The target is a bacterial CSD domain-containing protein: MVAGRVKWFSDVKGFGFIIVDGEPEDVFVHFRVIEMAGRKTLVNDQKVELEYERTEKGPFATKVIPLNKEE

The starting binder is a nanobody, numbered sequentially along its chain: QVQLQESGGGLVQAGGSLRLSCAASGNLSSSAYLGWYRQAPGKEREFVAGIRATVTYYADSVKGRFTISRDNAKNTVYLQMNSLKPEDTAVYYCAAYDLKTREDYWGQGTQVTVSS

A model of the two together, with the target as the first chain:
Amino acid sequence: MVAGRVKWFSDVKGFGFIIVDGEPEDVFVHFRVIEMAGRKTLVNDQKVELEYERTEKGPFATKVIPLNKEE
Amino acid sequence: QVQLQESGGGLVQAGGSLRLSCAASGNLSSSAYLGWYRQAPGKEREFVAGIRATVTYYADSVKGRFTISRDNAKNTVYLQMNSLKPEDTAVYYCAAYDLKTREDYWGQGTQVTVSS
């Protein structure tokens, strides 16, 4: 698992992108790999932990855990 | 610039099968995300299945029954729907998002009706 930050996420289409330090390309995230209760969605700048793979078509998240806001 | 055209919808009895096709005209990147969505009367549009490169995604309600695939040579994406249920009745839409151009495309929809 590595730390990441949501660049943007489309609730309508169910996908978006995560920025990971040291990764030059934005990491594609589909809602199906988000580990949370209820409607699986993310908000801009939300902190996450993720696993991802690199392919010739770019990096894809395989598991995303949203980090809850403390305050 | 890109146009999406769905086909393959129709009326089928419960337990039957249909194969939807979505043909893309124009220059759609091989890295584009393509997805199937559906909307039943009085309900919100919902995700059914998606594909990017070789990675596929399915809604829980269709997993194990529906299969998405892509033929890059024909610039076409398919949705094989098996073991159809009346609750699968909806207008099915094809959508594409091209990561290079950042353009969204939607098809016009095709009606699928599953009779009990």
């Amino acid at each position: 698992m590595v730390a990441g930050r949501v660049k943007w996420f489309s609730d309508v289409k169910g996908f978006g992108f995560i920025i990971v330090d040291g990764e030059p390309e934005d990491v594609f995230v589909h809602f199906r790999v988000i580990e949370m209760a209820g409607r699986k969605t993310l908000v801009n700048d939300q902190k996450v932990e993720l696993e991802y793979e690199r392919t010739e078509k770019g990096p894809f998240a395989t598991k995303v855990i949203p980090l809850n806001k403390e305050e | 610039q890109v146009q999406l055209q769905e086909s393959g919808g129709g009326l089928v009895q419960a337990g039957g099968s249909l194969r939807l096709s979505c043909a893309a005209s124009g220059n759609l990147s091989s890295s584009a995300y393509l997805g199937w969505y559906r909307q039943a009367p009085g309900k919100e549009r919902e995700f059914v299945a998606g594909i990017r490169a070789t990675v596929t995604y399915y809604a829980d309600s269709v997993k194990g029954r529906f299969t998405i695939s892509r033929d890059n040579a024909k610039n076409t994406v398919y949705l094989q729907m098996n073991s159809l249920k009346p609750e699968d009745t909806a207008v099915y839409y094809c959508a594409a998002y091209d990561l290079k151009t950042r353009e969204d495309y939607w098809g016009q929809g095709t009606q699928v009706t599953v009779s009990s």

Every structure and every change in binding that follows is a computed prediction, not a measurement.

We begin with Tyr57Phe in the binder's CDR2, and predicted binding deteriorates versus the starting design, our incumbent. The tyrosine lies against the target's Phe28, His30 and Arg32. Phenylalanine keeps the ring, yet the mutant cannot be placed on the target with confidence. The hydroxyl seems to matter, although it has no evident hydrogen bond to explain why.

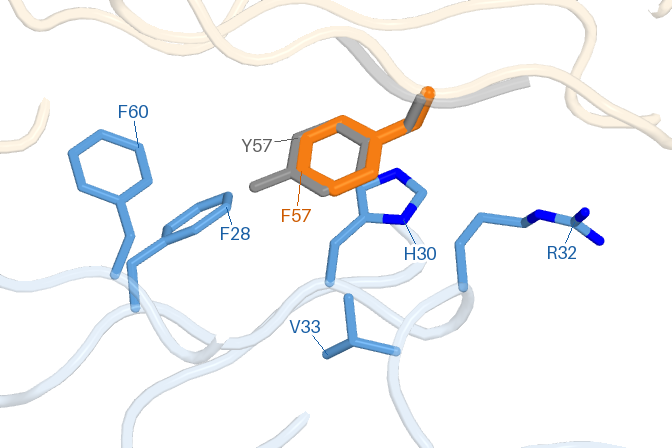
Tyr57Phe near the target's Phe28, His30 and Arg32, with the old side chain gray, the new one orange and target residues blue. Only one of the repeated predictions is pictured each time, with dashes for its possible hydrogen bonds; the text counts only contacts that most of the models share.

Next we pair Arg52Asp with Tyr57Gln, both in CDR2, and the binding outlook is likely very negative. The binder's Arg52 rests on the target's Phe28 and Phe60 and hydrogen-bonds to the backbone of its Lys57. No reliable complex emerges for the mutant. Both substitutions put smaller polar groups against aromatic rings, but we cannot divide the blame.

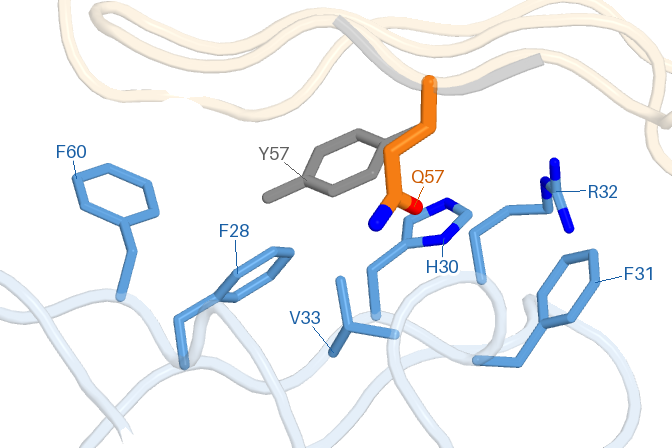
Tyr57Gln, laid onto the earlier design's pose, near the target's Phe28, His30 and Arg32.

The binder bearing Arg52Trp is predicted to stick to the target about as well as the incumbent. Tryptophan gives up the backbone hydrogen bond and spreads across the target's Phe28, Lys57, Gly58, Pro59 and Phe60. Perhaps the broader packing just pays for the lost bond. The incumbent stays.

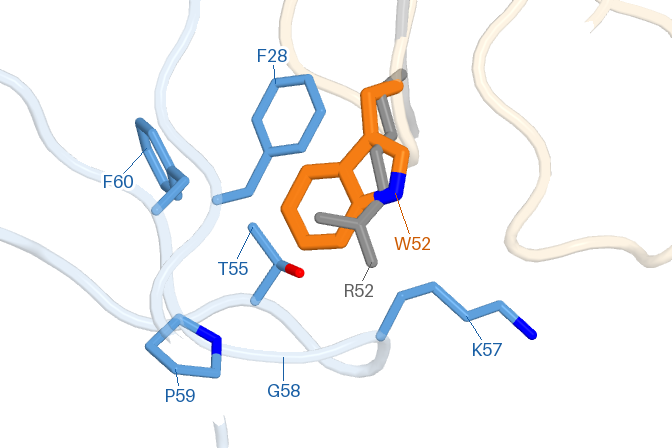
Arg52Trp with the target's Phe28, Lys57, Gly58, Pro59 and Phe60.

The computed verdict on Tyr33Lys, in CDR1, is greatly reduced binding. This tyrosine nestles among the target's Phe15, Phe28 and His30 and hydrogen-bonds to the histidine. With lysine, the binding geometry becomes uncertain. A flexible, charged chain is probably a poor stand-in for a flat ring among other rings.

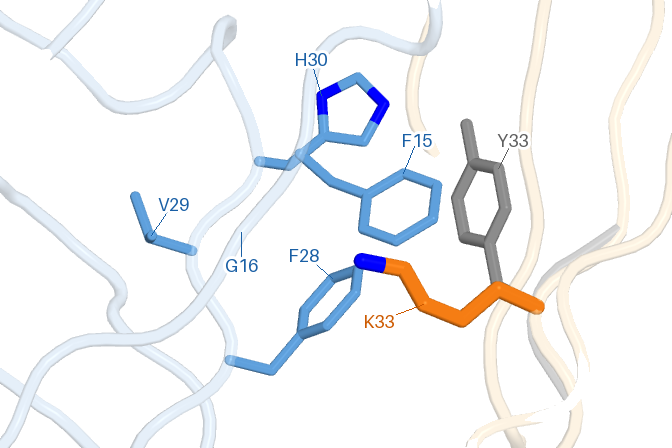
Tyr33Lys, laid onto the earlier design's pose, near the target's Phe15, Phe28 and His30.

Ala53Lys, within the binder's CDR2, is predicted to strongly disfavor binding. The small alanine sits against Lys57 in a target loop, and the mutant has no dependable placement. Lysine brings bulk and a positive charge next to another lysine, and either could be the trouble.

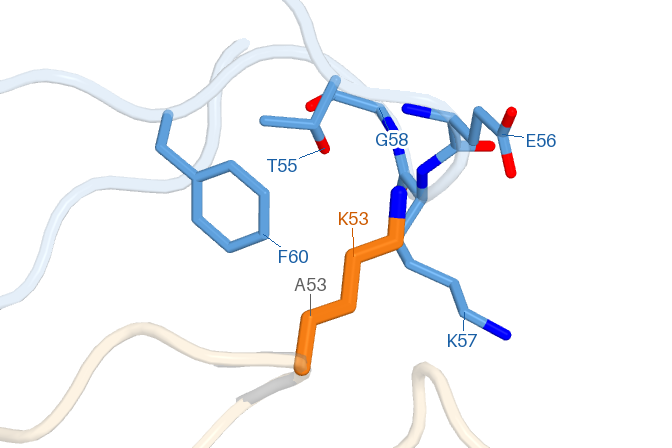
Ala53Lys, laid onto the earlier design's pose, near the target's Thr55, Glu56 and Lys57.

Now the change is Ala53Arg, and the modelled hold on the target is far looser. Again the alanine's contact with the target's Lys57 gives way to an uncertain complex. Long, positive side chains appear unwelcome here, though these mutants cannot separate size from charge.

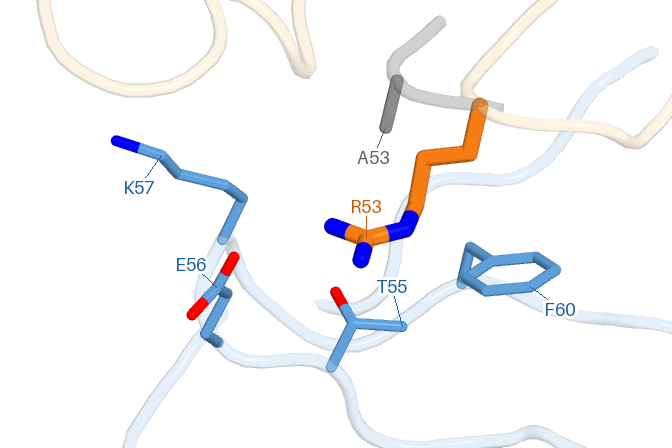
Ala53Arg near the target's Thr55, Glu56 and Lys57.

With Tyr33Phe and Tyr58Leu together, predicted binding falls below the incumbent's. Phenylalanine lacks the hydroxyl for a hydrogen bond to the target's His30. The binder's Tyr58, in CDR2, bonds to the target's Arg32 through its backbone, which leucine could in principle do too. That makes position 33 the natural suspect, but the mutant gives no trustworthy structure, and neither substitution is tested alone.

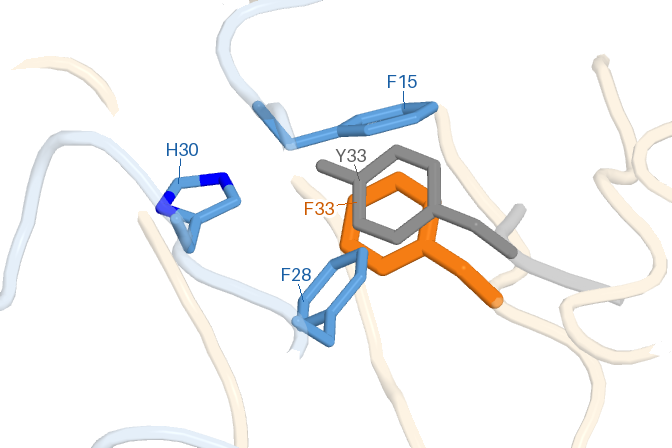
Tyr33Phe with the target's Phe15, Phe28 and His30.

For Leu99Glu, in CDR3, the binding outlook is likely positive. Leucine leans on the target's Phe17, and glutamate does the same, while the binder's Arg52 loses touch with the target's Phe60. These contacts do not explain the gain. An acid may suit a target surface rich in lysine and arginine, but no new salt bridge appears. This mutant becomes the incumbent.

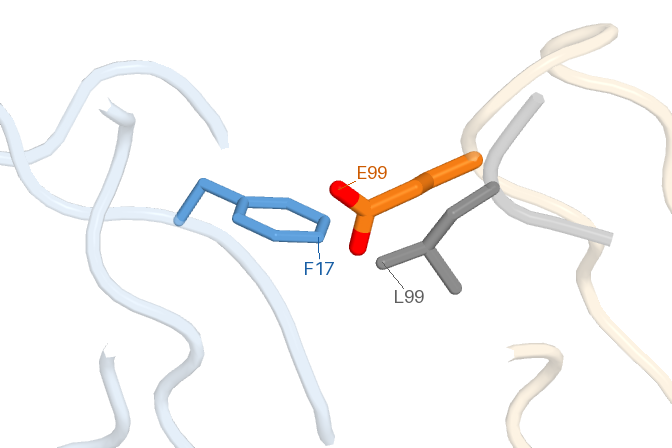
Leu99Glu beside the target's Phe17.

Add Ser31Gly and Tyr33Gln, both in CDR1, and the binder is expected to stick far worse than the incumbent. The serine touches the target's Lys57, and glycine has no side chain to offer it. Glutamine can hydrogen-bond, but has no ring to set against the target's Phe15, Phe28 and His30. The arrangement of the complex is left in doubt, and either loss could contribute.

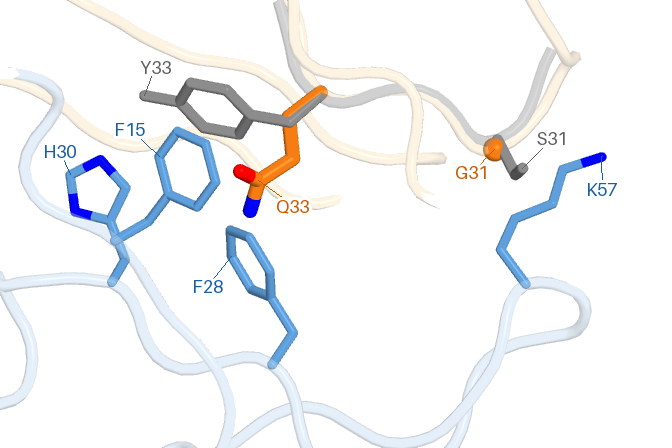
Tyr33Gln and Ser31Gly, laid onto the earlier design's pose, near the target's Phe15, Phe28, His30 and Lys57.

On Asp104Ser, in CDR3, the predicted verdict is reduced binding. The aspartate lies against the target's Lys13 and forms a salt bridge with it. Serine manages only a hydrogen bond, so the cost plausibly comes from losing the charge pairing and the close fit.

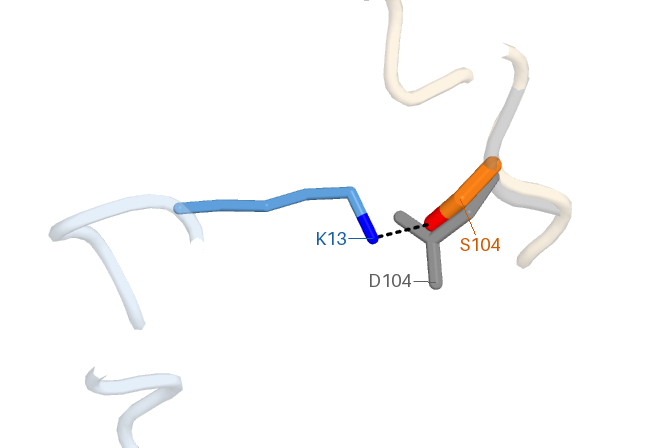
Asp104Ser beside the target's Lys13.

In the model, Tyr57Asp heavily disfavors binding. The binder loses the ring that spans the target's Phe28, His30 and Arg32, and no convincing complex remains. You might expect an acid to pair with that arginine, but any such attraction seems unable to replace the tyrosine's broad surface.

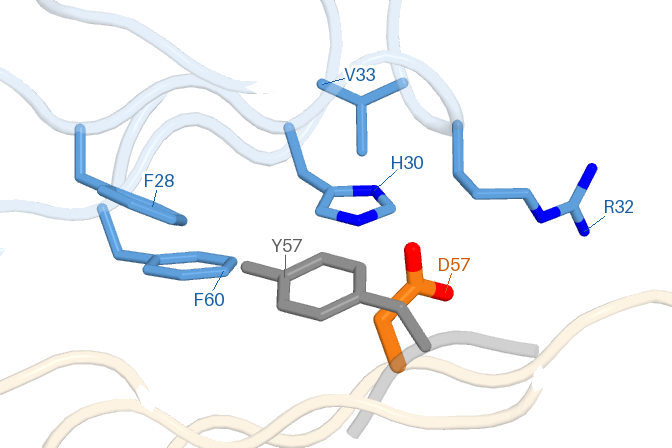
Tyr57Asp near the target's Phe28, His30 and Arg32.

We change Tyr33Met and Tyr58His together, and the predicted hold is looser. Methionine still reaches the target's Phe15 and Phe28, but loses both the packing and the hydrogen bond with its His30. The new histidine keeps the backbone bond to the target's Arg32, and packing against the target's Lys57 shifts from the binder's Ser31 to its Ser30. Losing His30 is the likeliest cause, though the pair prevents a firm assignment.

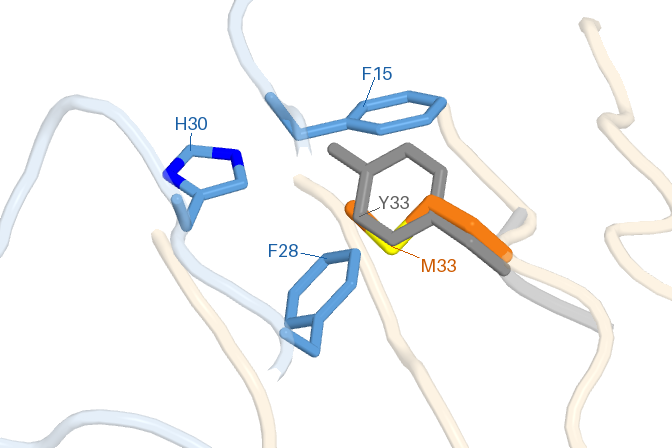
Tyr33Met with the target's Phe15, Phe28 and His30.

With Asp104Glu, computed binding deteriorates versus the incumbent. Glutamate preserves both the salt bridge and the packing with the target's Lys13, so the contacts offer no explanation. Taken with the serine mutant, this suggests that aspartate's length matters along with its charge.

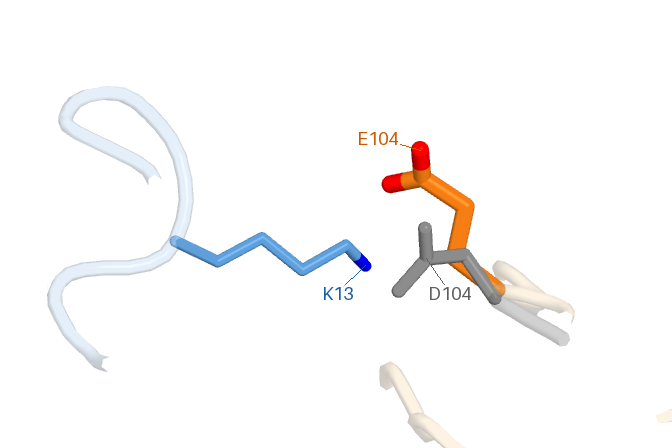
Asp104Glu beside the target's Lys13.

We return to Arg52Trp, now alongside the binder's Glu99, and the binding outlook is likely positive. Tryptophan again trades the backbone hydrogen bond for packing across the target's Phe28, Lys57, Gly58, Pro59 and Phe60. Why would the same substitution fare differently? In this incumbent the arginine has already lost Phe60, so the large ring may have more to add. We carry Trp52 forward with Glu99.

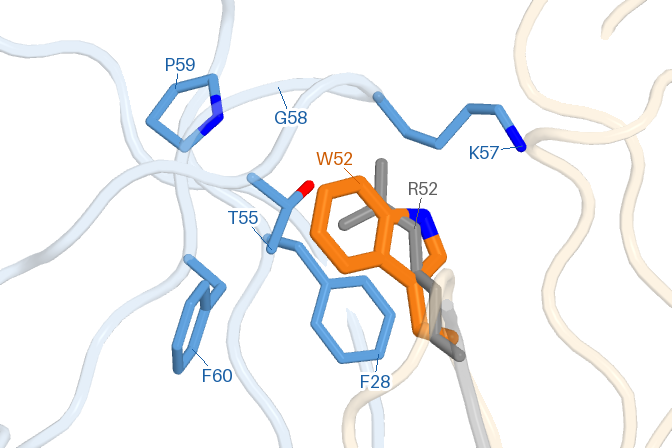
Arg52Trp with the target's Phe28, Lys57, Gly58, Pro59 and Phe60.

The binder bearing Arg102Lys and Glu103Gly, both in CDR3, is predicted to stick better than the incumbent. Neither position makes a persistent contact with the target, before or after. Nearby, the binder's Asp104 stops packing against the target's Lys13 but keeps its salt bridge. The contacts leave the gain unexplained. Glycine might let the loop settle differently, but neither substitution can claim the credit alone. Both join the incumbent.

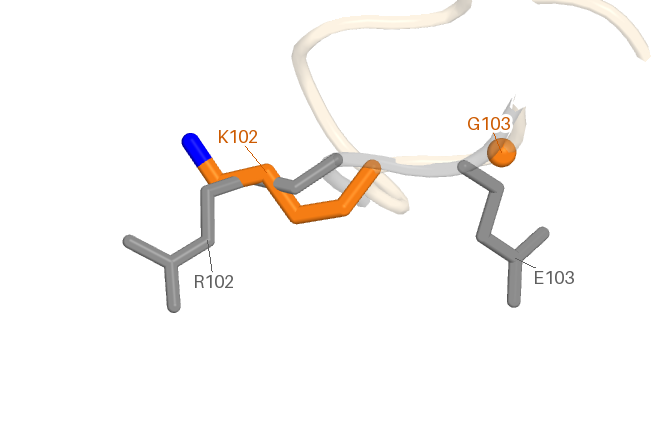
Arg102Lys and Glu103Gly, with no target residue close enough to be drawn.

The modelled verdict on Val55Ile, in CDR2, is essentially unchanged binding. Valine and isoleucine both rest on the target's Phe60, and the extra carbon finds no new partner. Either branched hydrophobic side chain seems to serve, and we keep the valine.

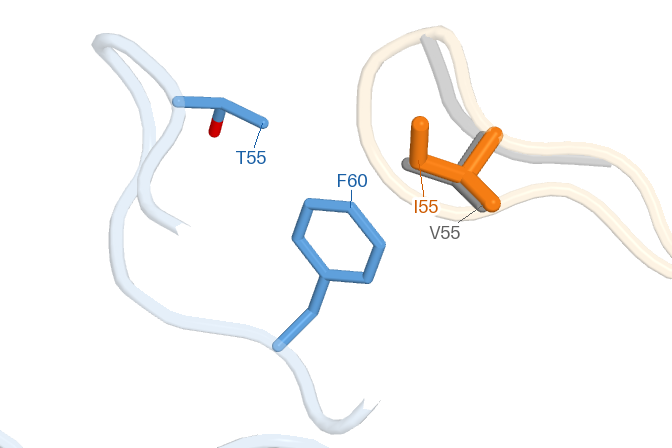
Val55Ile near the target's Thr55 and Phe60.

Tyr57Leu in the binder is predicted to sharply disfavor binding. Leucine keeps contact with the target's His30 and Arg32 but no longer reaches its Phe28. Elsewhere, the binder's Tyr33 loses its hydrogen bond to His30, and the binder's Lys102 comes close to the like charge of the target's Lys7. Hydrophobicity alone seems insufficient here, and this tyrosine may also help keep neighboring contacts aligned. The incumbent stands.

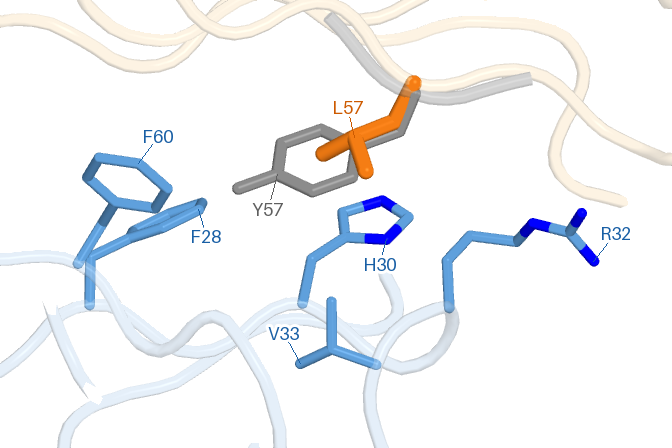
Tyr57Leu near the target's Phe28, His30 and Arg32.

The best design overall therefore carries Arg52Trp, Leu99Glu, Arg102Lys and Glu103Gly. Its interface is modelled with confidence, and it is predicted to bind far better than the starting nanobody.

Its sequence is: QVQLQESGGGLVQAGGSLRLSCAASGNLSSSAYLGWYRQAPGKEREFVAGIWATVTYYADSVKGRFTISRDNAKNTVYLQMNSLKPEDTAVYYCAAYDEKTKGDYWGQGTQVTVSS

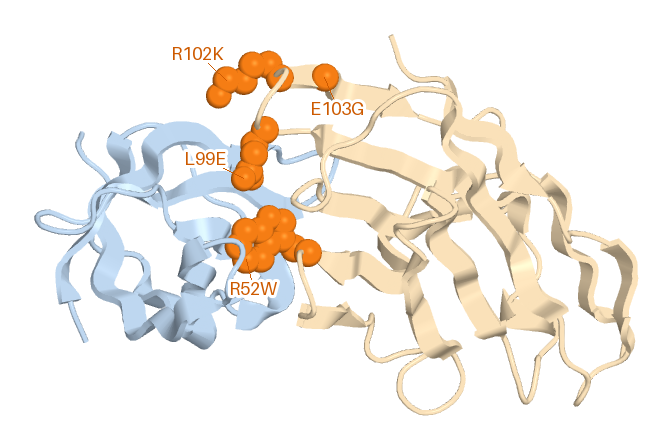
The whole final complex, with the target pale blue, the binder pale orange and the side chains that differ from the start as orange spheres.

So what does this target want from a binder? The predictions favor rings against its aromatic strands. Keep tyrosine at binder position 33, for the target's Phe15, Phe28 and His30, and at position 57, for its Phe28, His30 and Arg32. Every mutant that replaces either is predicted to bind worse, even with phenylalanine. Tryptophan at binder position 52 covers the target's Phe28 and the stretch from Lys57 to Phe60, although its advantage shows only once Glu99 is present. Valine or isoleucine suits binder position 55, and Tyr97, never varied, lies on the target's Trp8 and Phe15.

Around those rings, the predictions favor well-placed acids: aspartate at binder position 104 for the target's Lys13, and glutamate at 99 beside its Phe17. The binder's Asp60, also never varied, pairs with the target's Arg32. Lys102 and Gly103 in the binder are favored together, without steady contacts of their own. Avoid serine or glutamate at binder position 104, and avoid lysine or arginine at 53, where the predictions prefer a small alanine against the target's Lys57.